# Fitting a minibinder to a charged, helical surface

How does a small protein hold on to a surface where a few greasy side chains sit among many charged ones? Covering the greasy ones spares them contact with water, but any charge covered along the way loses its water too and needs a partner. That is the problem posed by this helical site on phosphoribosyl-ATP pyrophosphatase from a Clostridiaceae bacterium.

Here is the target: MQKENNILEDLYELSEDRRKNRVVASYTNYLQDRGPDYITRKVGEESLELILALKDRNREDIIHEAADVLYHLTVALEDANIRWSEISEELKIRRKNDDDKYNVKEQHNY

And here is our starting binder, 65 residues with two helices: GFTEEERKKLKKEDMKELKENQKRIEKKFLELIKKAGGDDRENLKALLEASRAFFKSQAKIIKAQ

Folding the sequences together gives this model.
Amino acid sequence: MQKENNILEDLYELSEDRRKNRVVASYTNYLQDRGPDYITRKVGEESLELILALKDRNREDIIHEAADVLYHLTVALEDANIRWSEISEELKIRRKNDDDKYNVKEQHNY
Amino acid sequence: GFTEEERKKLKKEDMKELKENQKRIEKKFLELIKKAGGDDRENLKALLEASRAFFKSQAKIIKAQ
């Protein structure tokens, strides 16, 4: 049985590999060289682009900007040494808690 | 690491990139606001203000480098 690879995990491993095996003109290497403040800025900017695409309801732009957000987030997580599996575990906990809720207004900030 | 001359050049390039990105994003906000009506328009205006706050914060970070 083949282990099914998640593209987000593949991107994470690509980021790890670029640290060991630099590639001429690699954007991933450029992000890593610039460091966490620059990477964080890119995540913020691409998130704004995604918000705009969602408000515009443009399918192609939504896919494009969502992919950009996920890519930059993956590089940010790898820079922080946090694996996608840690994120997945947190989300599994939240899903279980949501299934156990009885109050639809629990999302309010009071 | 980066020399002082290289850091100054990167700071200028980062500020230019930030302003260009802000201009492009704000143009998209204004286009959507123009089409929108009612509550949707007001929500978009609030999002534009959040966008401005983000860019202002990033400008401070670049200047402090």
């Amino acid at each position: 049985m083949q282990k099914e690879n998640n593209i987000l995990e593949d991107l994470y491993e690509l980021s790890e590999d670029r640290r060991k095996n630099r590639v001429v003109a690699s954007y991933t290497n450029y992000l890593q060289d610039r460091g966490p403040d620059y990477i964080t800025r890119k995540v913020g900017e691409e998130s704004l682009e995604l918000i705009l695409a969602l408000k515009d309801r443009n399918r192609e732009d939504i896919i494009h900007e969502a992919a950009d957000v996920l890519y930059h987030l993956t590089v940010a997580l790898e820079d922080a040494n946090i694996r996608w599996s840690e994120i997945s575990e947190e989300l599994k906990i939240r899903r279980k808690n949501d299934d156990d809720k009885y109050n639809v207004k629990e999302q309010h900030n009071y | 690491g980066f020399t002082e001359e290289e850091r100054k050049k990167l700071k200028k390039e980062d500020m230019k990139e930030l302003k260009e990105n802000q201009k492009r994003i704000e143009k998209k906000f204004l286009e959507l606001i123009k089409k929108a009506g009612g509550d949707d328009r007001e929500n978009l205006k609030a999002l534009l203000e959040a966008s401005r706050a983000f860019f202002k914060s990033q400008a401070k970070i670049i200047k402090a480098q």

Every structure here, and every verdict on binding, comes from computation rather than measurement. In each round, we compare a variant with the best design so far, which we call the parent.

## Charged partners along the first helix

If the binder undergoes L32->M, its complex with the target is predicted to form about as readily. Leucine rests against the target's L52 and D56. Methionine keeps those neighbours and reaches K55, which the binder's L47 now touches too. One flexible hydrophobic chain seems to stand in for another, and the parent stays.

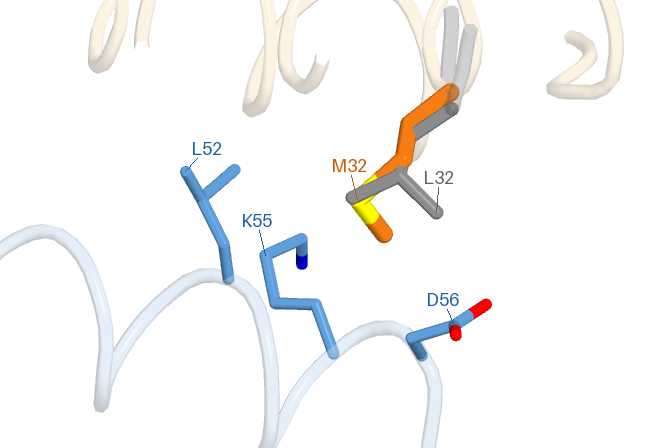
L32->M beside the target's L52, K55 and D56, with the old side chain gray, the new one orange and target residues blue. Here and below, any dashes link polar atoms that lie close in one sampled model; the description keeps to bonds found in a majority of the models.

Here's what E17->K does to this binder: it leaves predicted affinity about unchanged. Glutamate hydrogen-bonds to the target's Y38 and forms a salt bridge with its K42, while lysine finds no lasting partner. Perhaps those bonds gain little over what water offers. We keep glutamate.

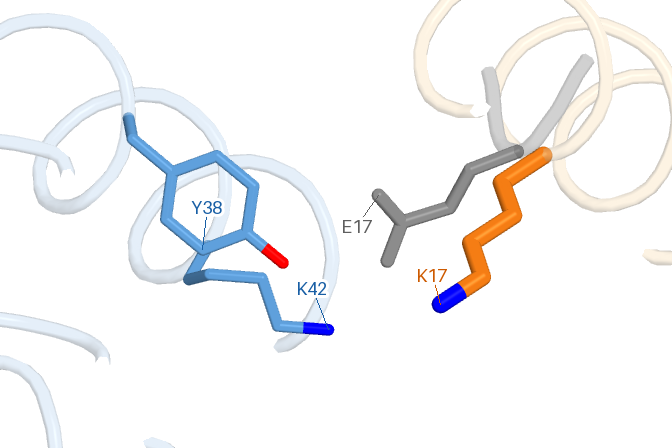
E17->K with the target's Y38 and K42.

Modelled binding, given R24->H, stays level. Arginine's salt bridge to the target's E49 becomes a hydrogen bond from histidine. A polar partner may be enough here, especially as the binder's K28 already pairs with E49 in the parent, which we retain.

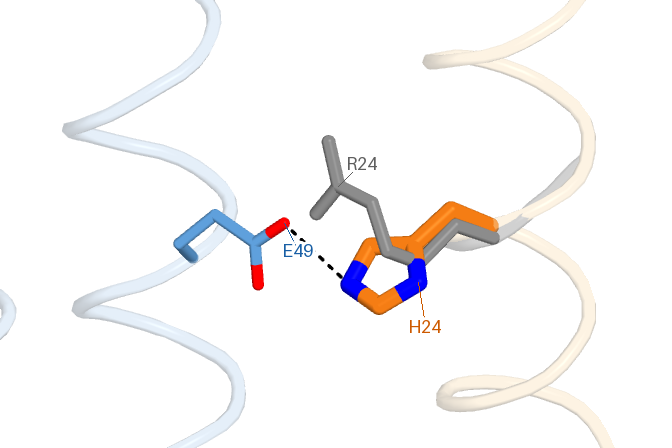
R24->H with the target's E49.

## Around the ends of the interface and away from it

If Q22->A and D39->A are introduced, the computed verdict for binding is improvement. Neither position, one in each helix, holds a contact with the target before or after. Alanine favors helices and might steady the fold, but the contacts offer no explanation, and we cannot credit either substitution alone. This variant becomes the parent.

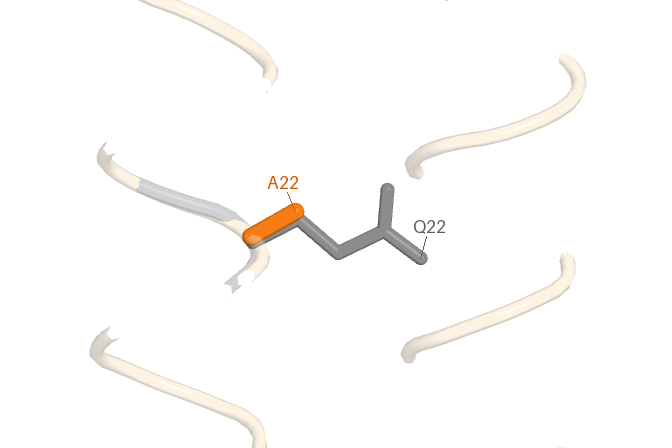
Q22->A, with no target residue close enough to draw.

With D40->E, in the second helix, the complex is expected to form about as readily. Both acids make a salt bridge with the target's K55, whose flexible side chain can presumably accommodate the extra carbon. Aspartate stays.

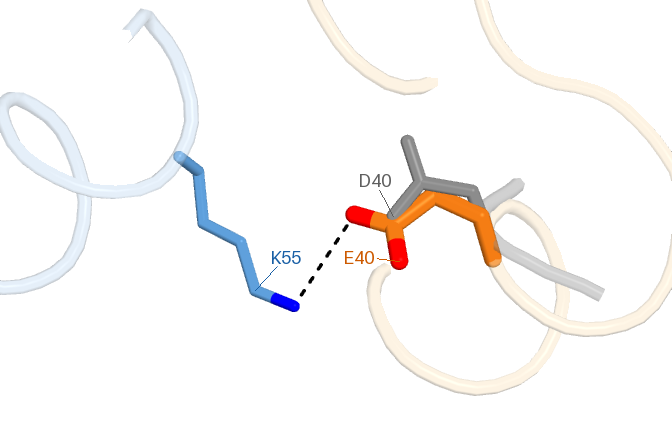
D40->E with the target's K55.

Here's what F2->Y and L32->Q do together: they lower predicted affinity. In the binder's opening loop, phenylalanine lies against the target's D33 and R34, which tyrosine only grazes. At position 32, leucine's contact with the target's D56 gives way to a hydrogen bond from glutamine to the backbone of the target's L52. Both substitutions add polarity, and lost packing may outweigh the new bond, though we cannot divide the blame. We discard the pair.

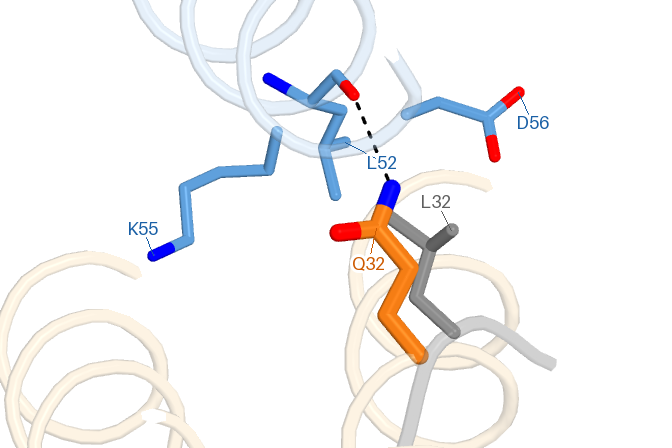
L32->Q with the target's L52, K55 and D56.

Computed binding, given A46->S, holds steady. Neither side chain at this second-helix position engages the target, so the added hydroxyl has no evident job at the interface. The parent stands.

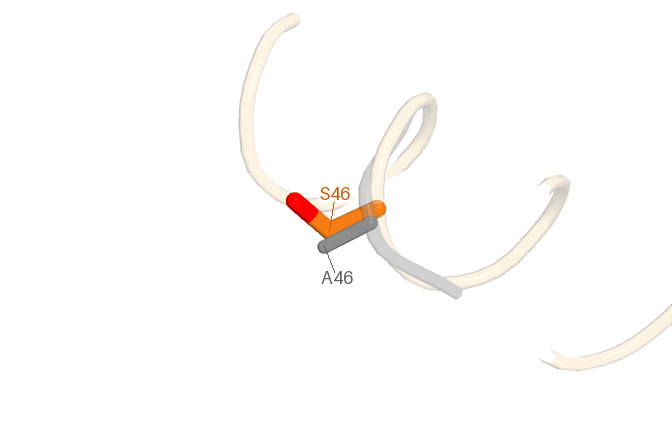
A46->S, with no target residue within drawing range.

If K63->R is introduced, the predicted verdict is essentially no change. Near the end of the second helix, one positive side chain replaces another, and neither settles against the target. We keep lysine.

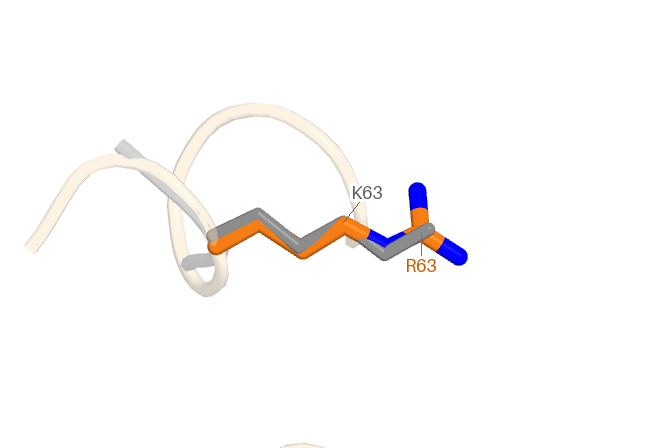
K63->R, with no target residue near enough to show.

If the binder undergoes E5->A and E13->N, its complex is expected to form much as before. Two negative charges leave the first helix, from positions with no persistent target contact in either form. The binder's F2 also slips off the target's D33, at no apparent net cost. Neither substitution is carried forward.

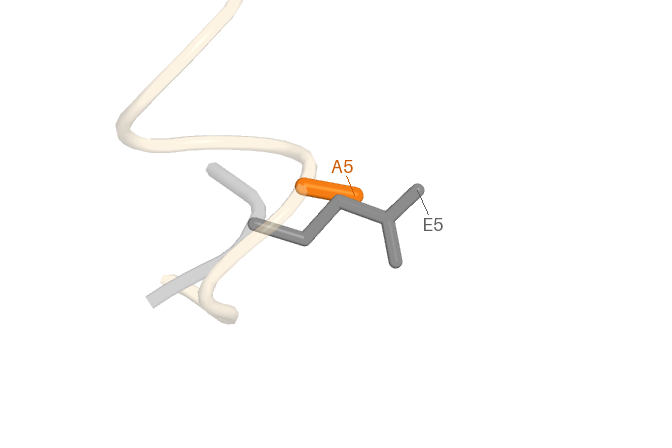
E5->A, with no target residue close enough to draw.

## The second helix against the target

Here's what Q58->F does: it sharply lowers predicted affinity. Glutamine both lies against the target's R41 and hydrogen-bonds to it. Phenylalanine touches R41 and neighbouring T40, but cannot make that bond. The binder's I62 also loses its hold on R41, while the binder's E17 gains a salt bridge to it. The likely reading is that a bulky, nonpolar ring upsets the fit around this arginine. Glutamine stays.

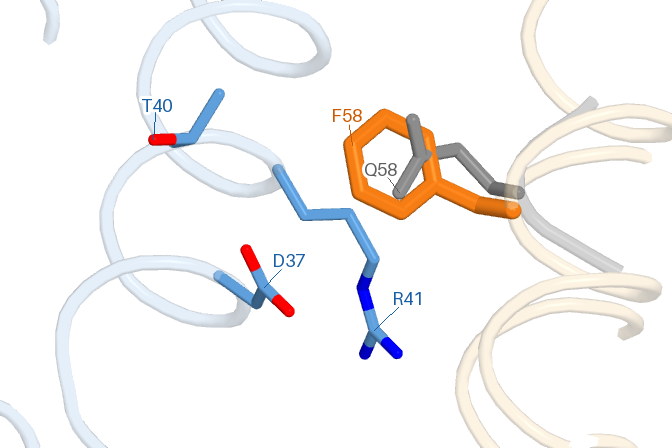
Q58->F with the target's D37, T40 and R41.

Modelled binding, given S51->A, remains level. Serine and alanine both nestle against the target's L48, suggesting that the hydroxyl is dispensable and a small side chain suffices. The parent is unchanged.

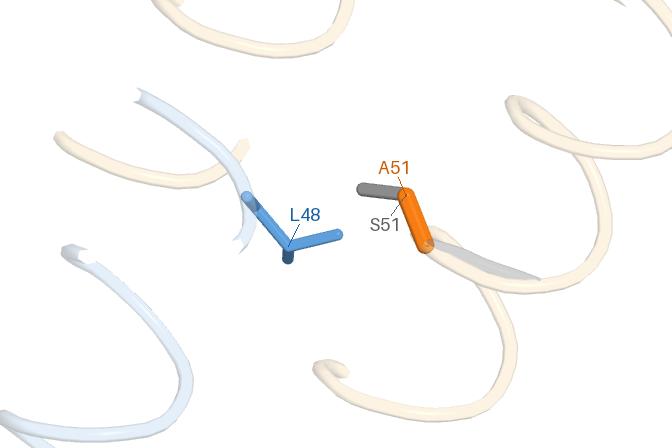
S51->A with the target's L48.

## The opening loop and first helix

If K16->I is introduced, the verdict for predicted binding is improvement. Neither lysine nor isoleucine at this first-helix position stays in touch with the target, so contacts do not explain the gain. Removing a charge from a lysine-rich helix might act indirectly. We have a new parent.

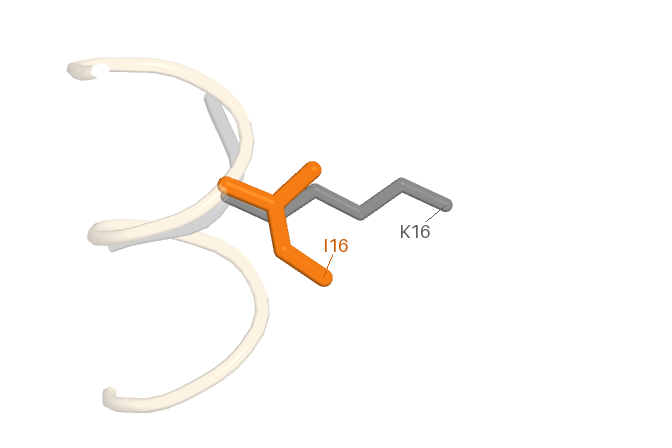
K16->I, with no target residue within drawing range.

With T3->S, the modelled complex forms about as readily. This loop position loses a methyl group, keeps its hydroxyl and has no regular contact with the target either way. We keep threonine.

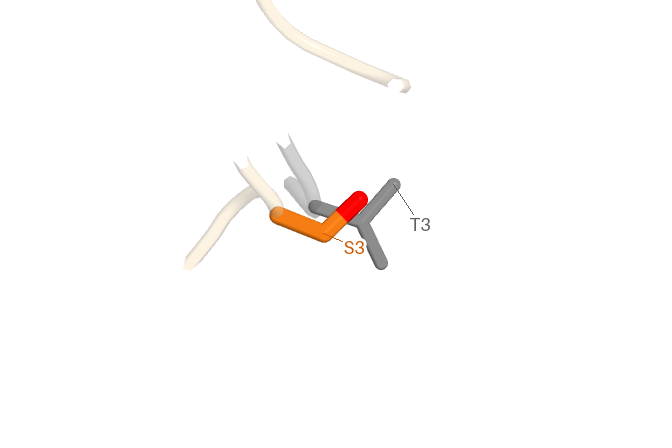
T3->S, with no target residue near enough to show.

Here's what L10->N and E26->D do to the first helix: they lower the binder's expected affinity. Asparagine touches the target's R34, just as leucine does, and neither acid at position 26 engages the target. Asparagine offers less nonpolar surface, and both new residues are poorer helix formers. Either effect could contribute, but this round cannot separate the substitutions, and we drop both.

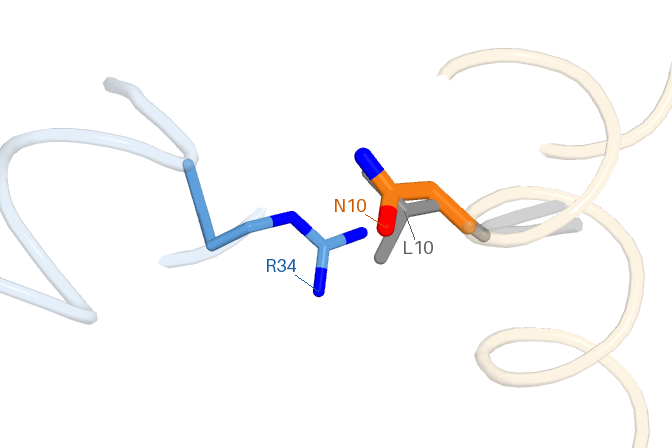
L10->N with the target's R34.

## The middle of the second helix

Predicted binding, given A50->G, rises. Neither residue makes a sustained contact with the target, but the binder's N43 gains a hydrogen bond to the target's K55. Glycine usually destabilizes a helix; here it may allow a small adjustment that brings N43 into reach. This variant becomes the parent.

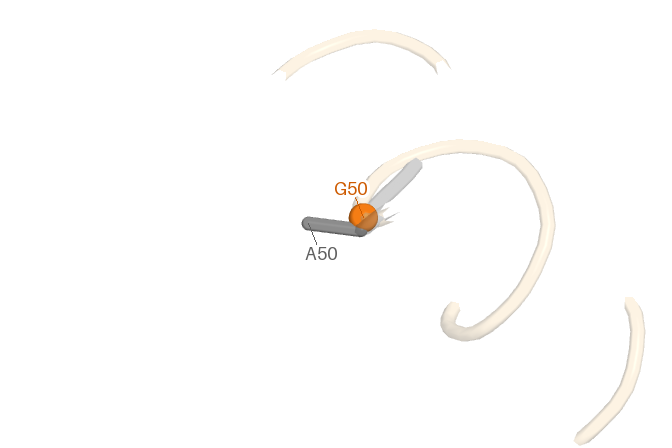
A50->G, with no target residue close enough to draw.

If F55->P is introduced, the computed verdict for binding is severe impairment. Phenylalanine lies across the target's E45 and L48, and proline holds neither. The binder's I25 also loses the target's E49, and its L47 loses the target's I51. Proline removes the ring and lacks the backbone NH that a helix relies on, so lost packing and a distorted helix are both plausible causes. Phenylalanine stays.

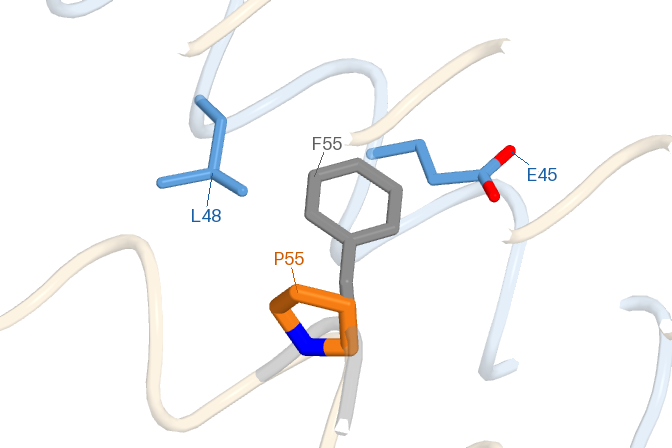
F55->P with the target's E45 and L48.

## What this target wants

The best design carries K16->I, Q22->A, D39->A and A50->G: GFTEEERKKLKKEDMIELKENAKRIEKKFLELIKKAGGADRENLKALLEGSRAFFKSQAKIIKAQ

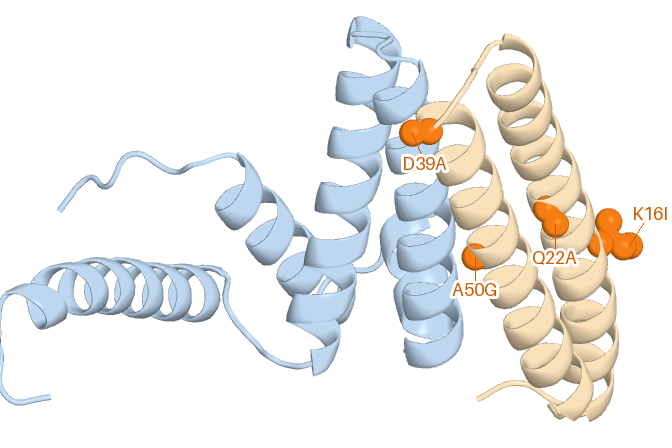
The final complex, with the target pale blue, the binder pale orange and side chains that differ from the start as orange spheres.

Its interface is modelled with confidence, and it is predicted to bind far better than the starting design. Yet none of the substituted positions holds a direct contact with the target, so residues outside the interface deserve attention too.

The predictions favor a hydrophobic centre. The binder's F54 and F55 cover the target's E45 and L48, with a small serine or alanine at binder position 51. Its I25 and F29 meet the target's L52, and its L47 meets I51. Binder position 32 accepts leucine or methionine. The target's R41 is surrounded by the binder's L18, F54, Q58 and I62, and at position 58 glutamine is much preferred to phenylalanine, although its hydrogen bond is absent from the final model.

Around that centre, the models place polar partners: the binder's D14 with the target's R34 and R41, N21 with E45, R24 and K28 with E49, and D40 and N43 with K55. Binder positions 17, 24 and 40 each tolerate the substitution tried, while many other contact positions remain untested.

Above all, the predictions favor avoiding proline at binder position 55 and a bulky ring at 58. More tentatively, since the evidence comes from paired substitutions, they favor keeping the binder's F2, L10 and L32 nonpolar.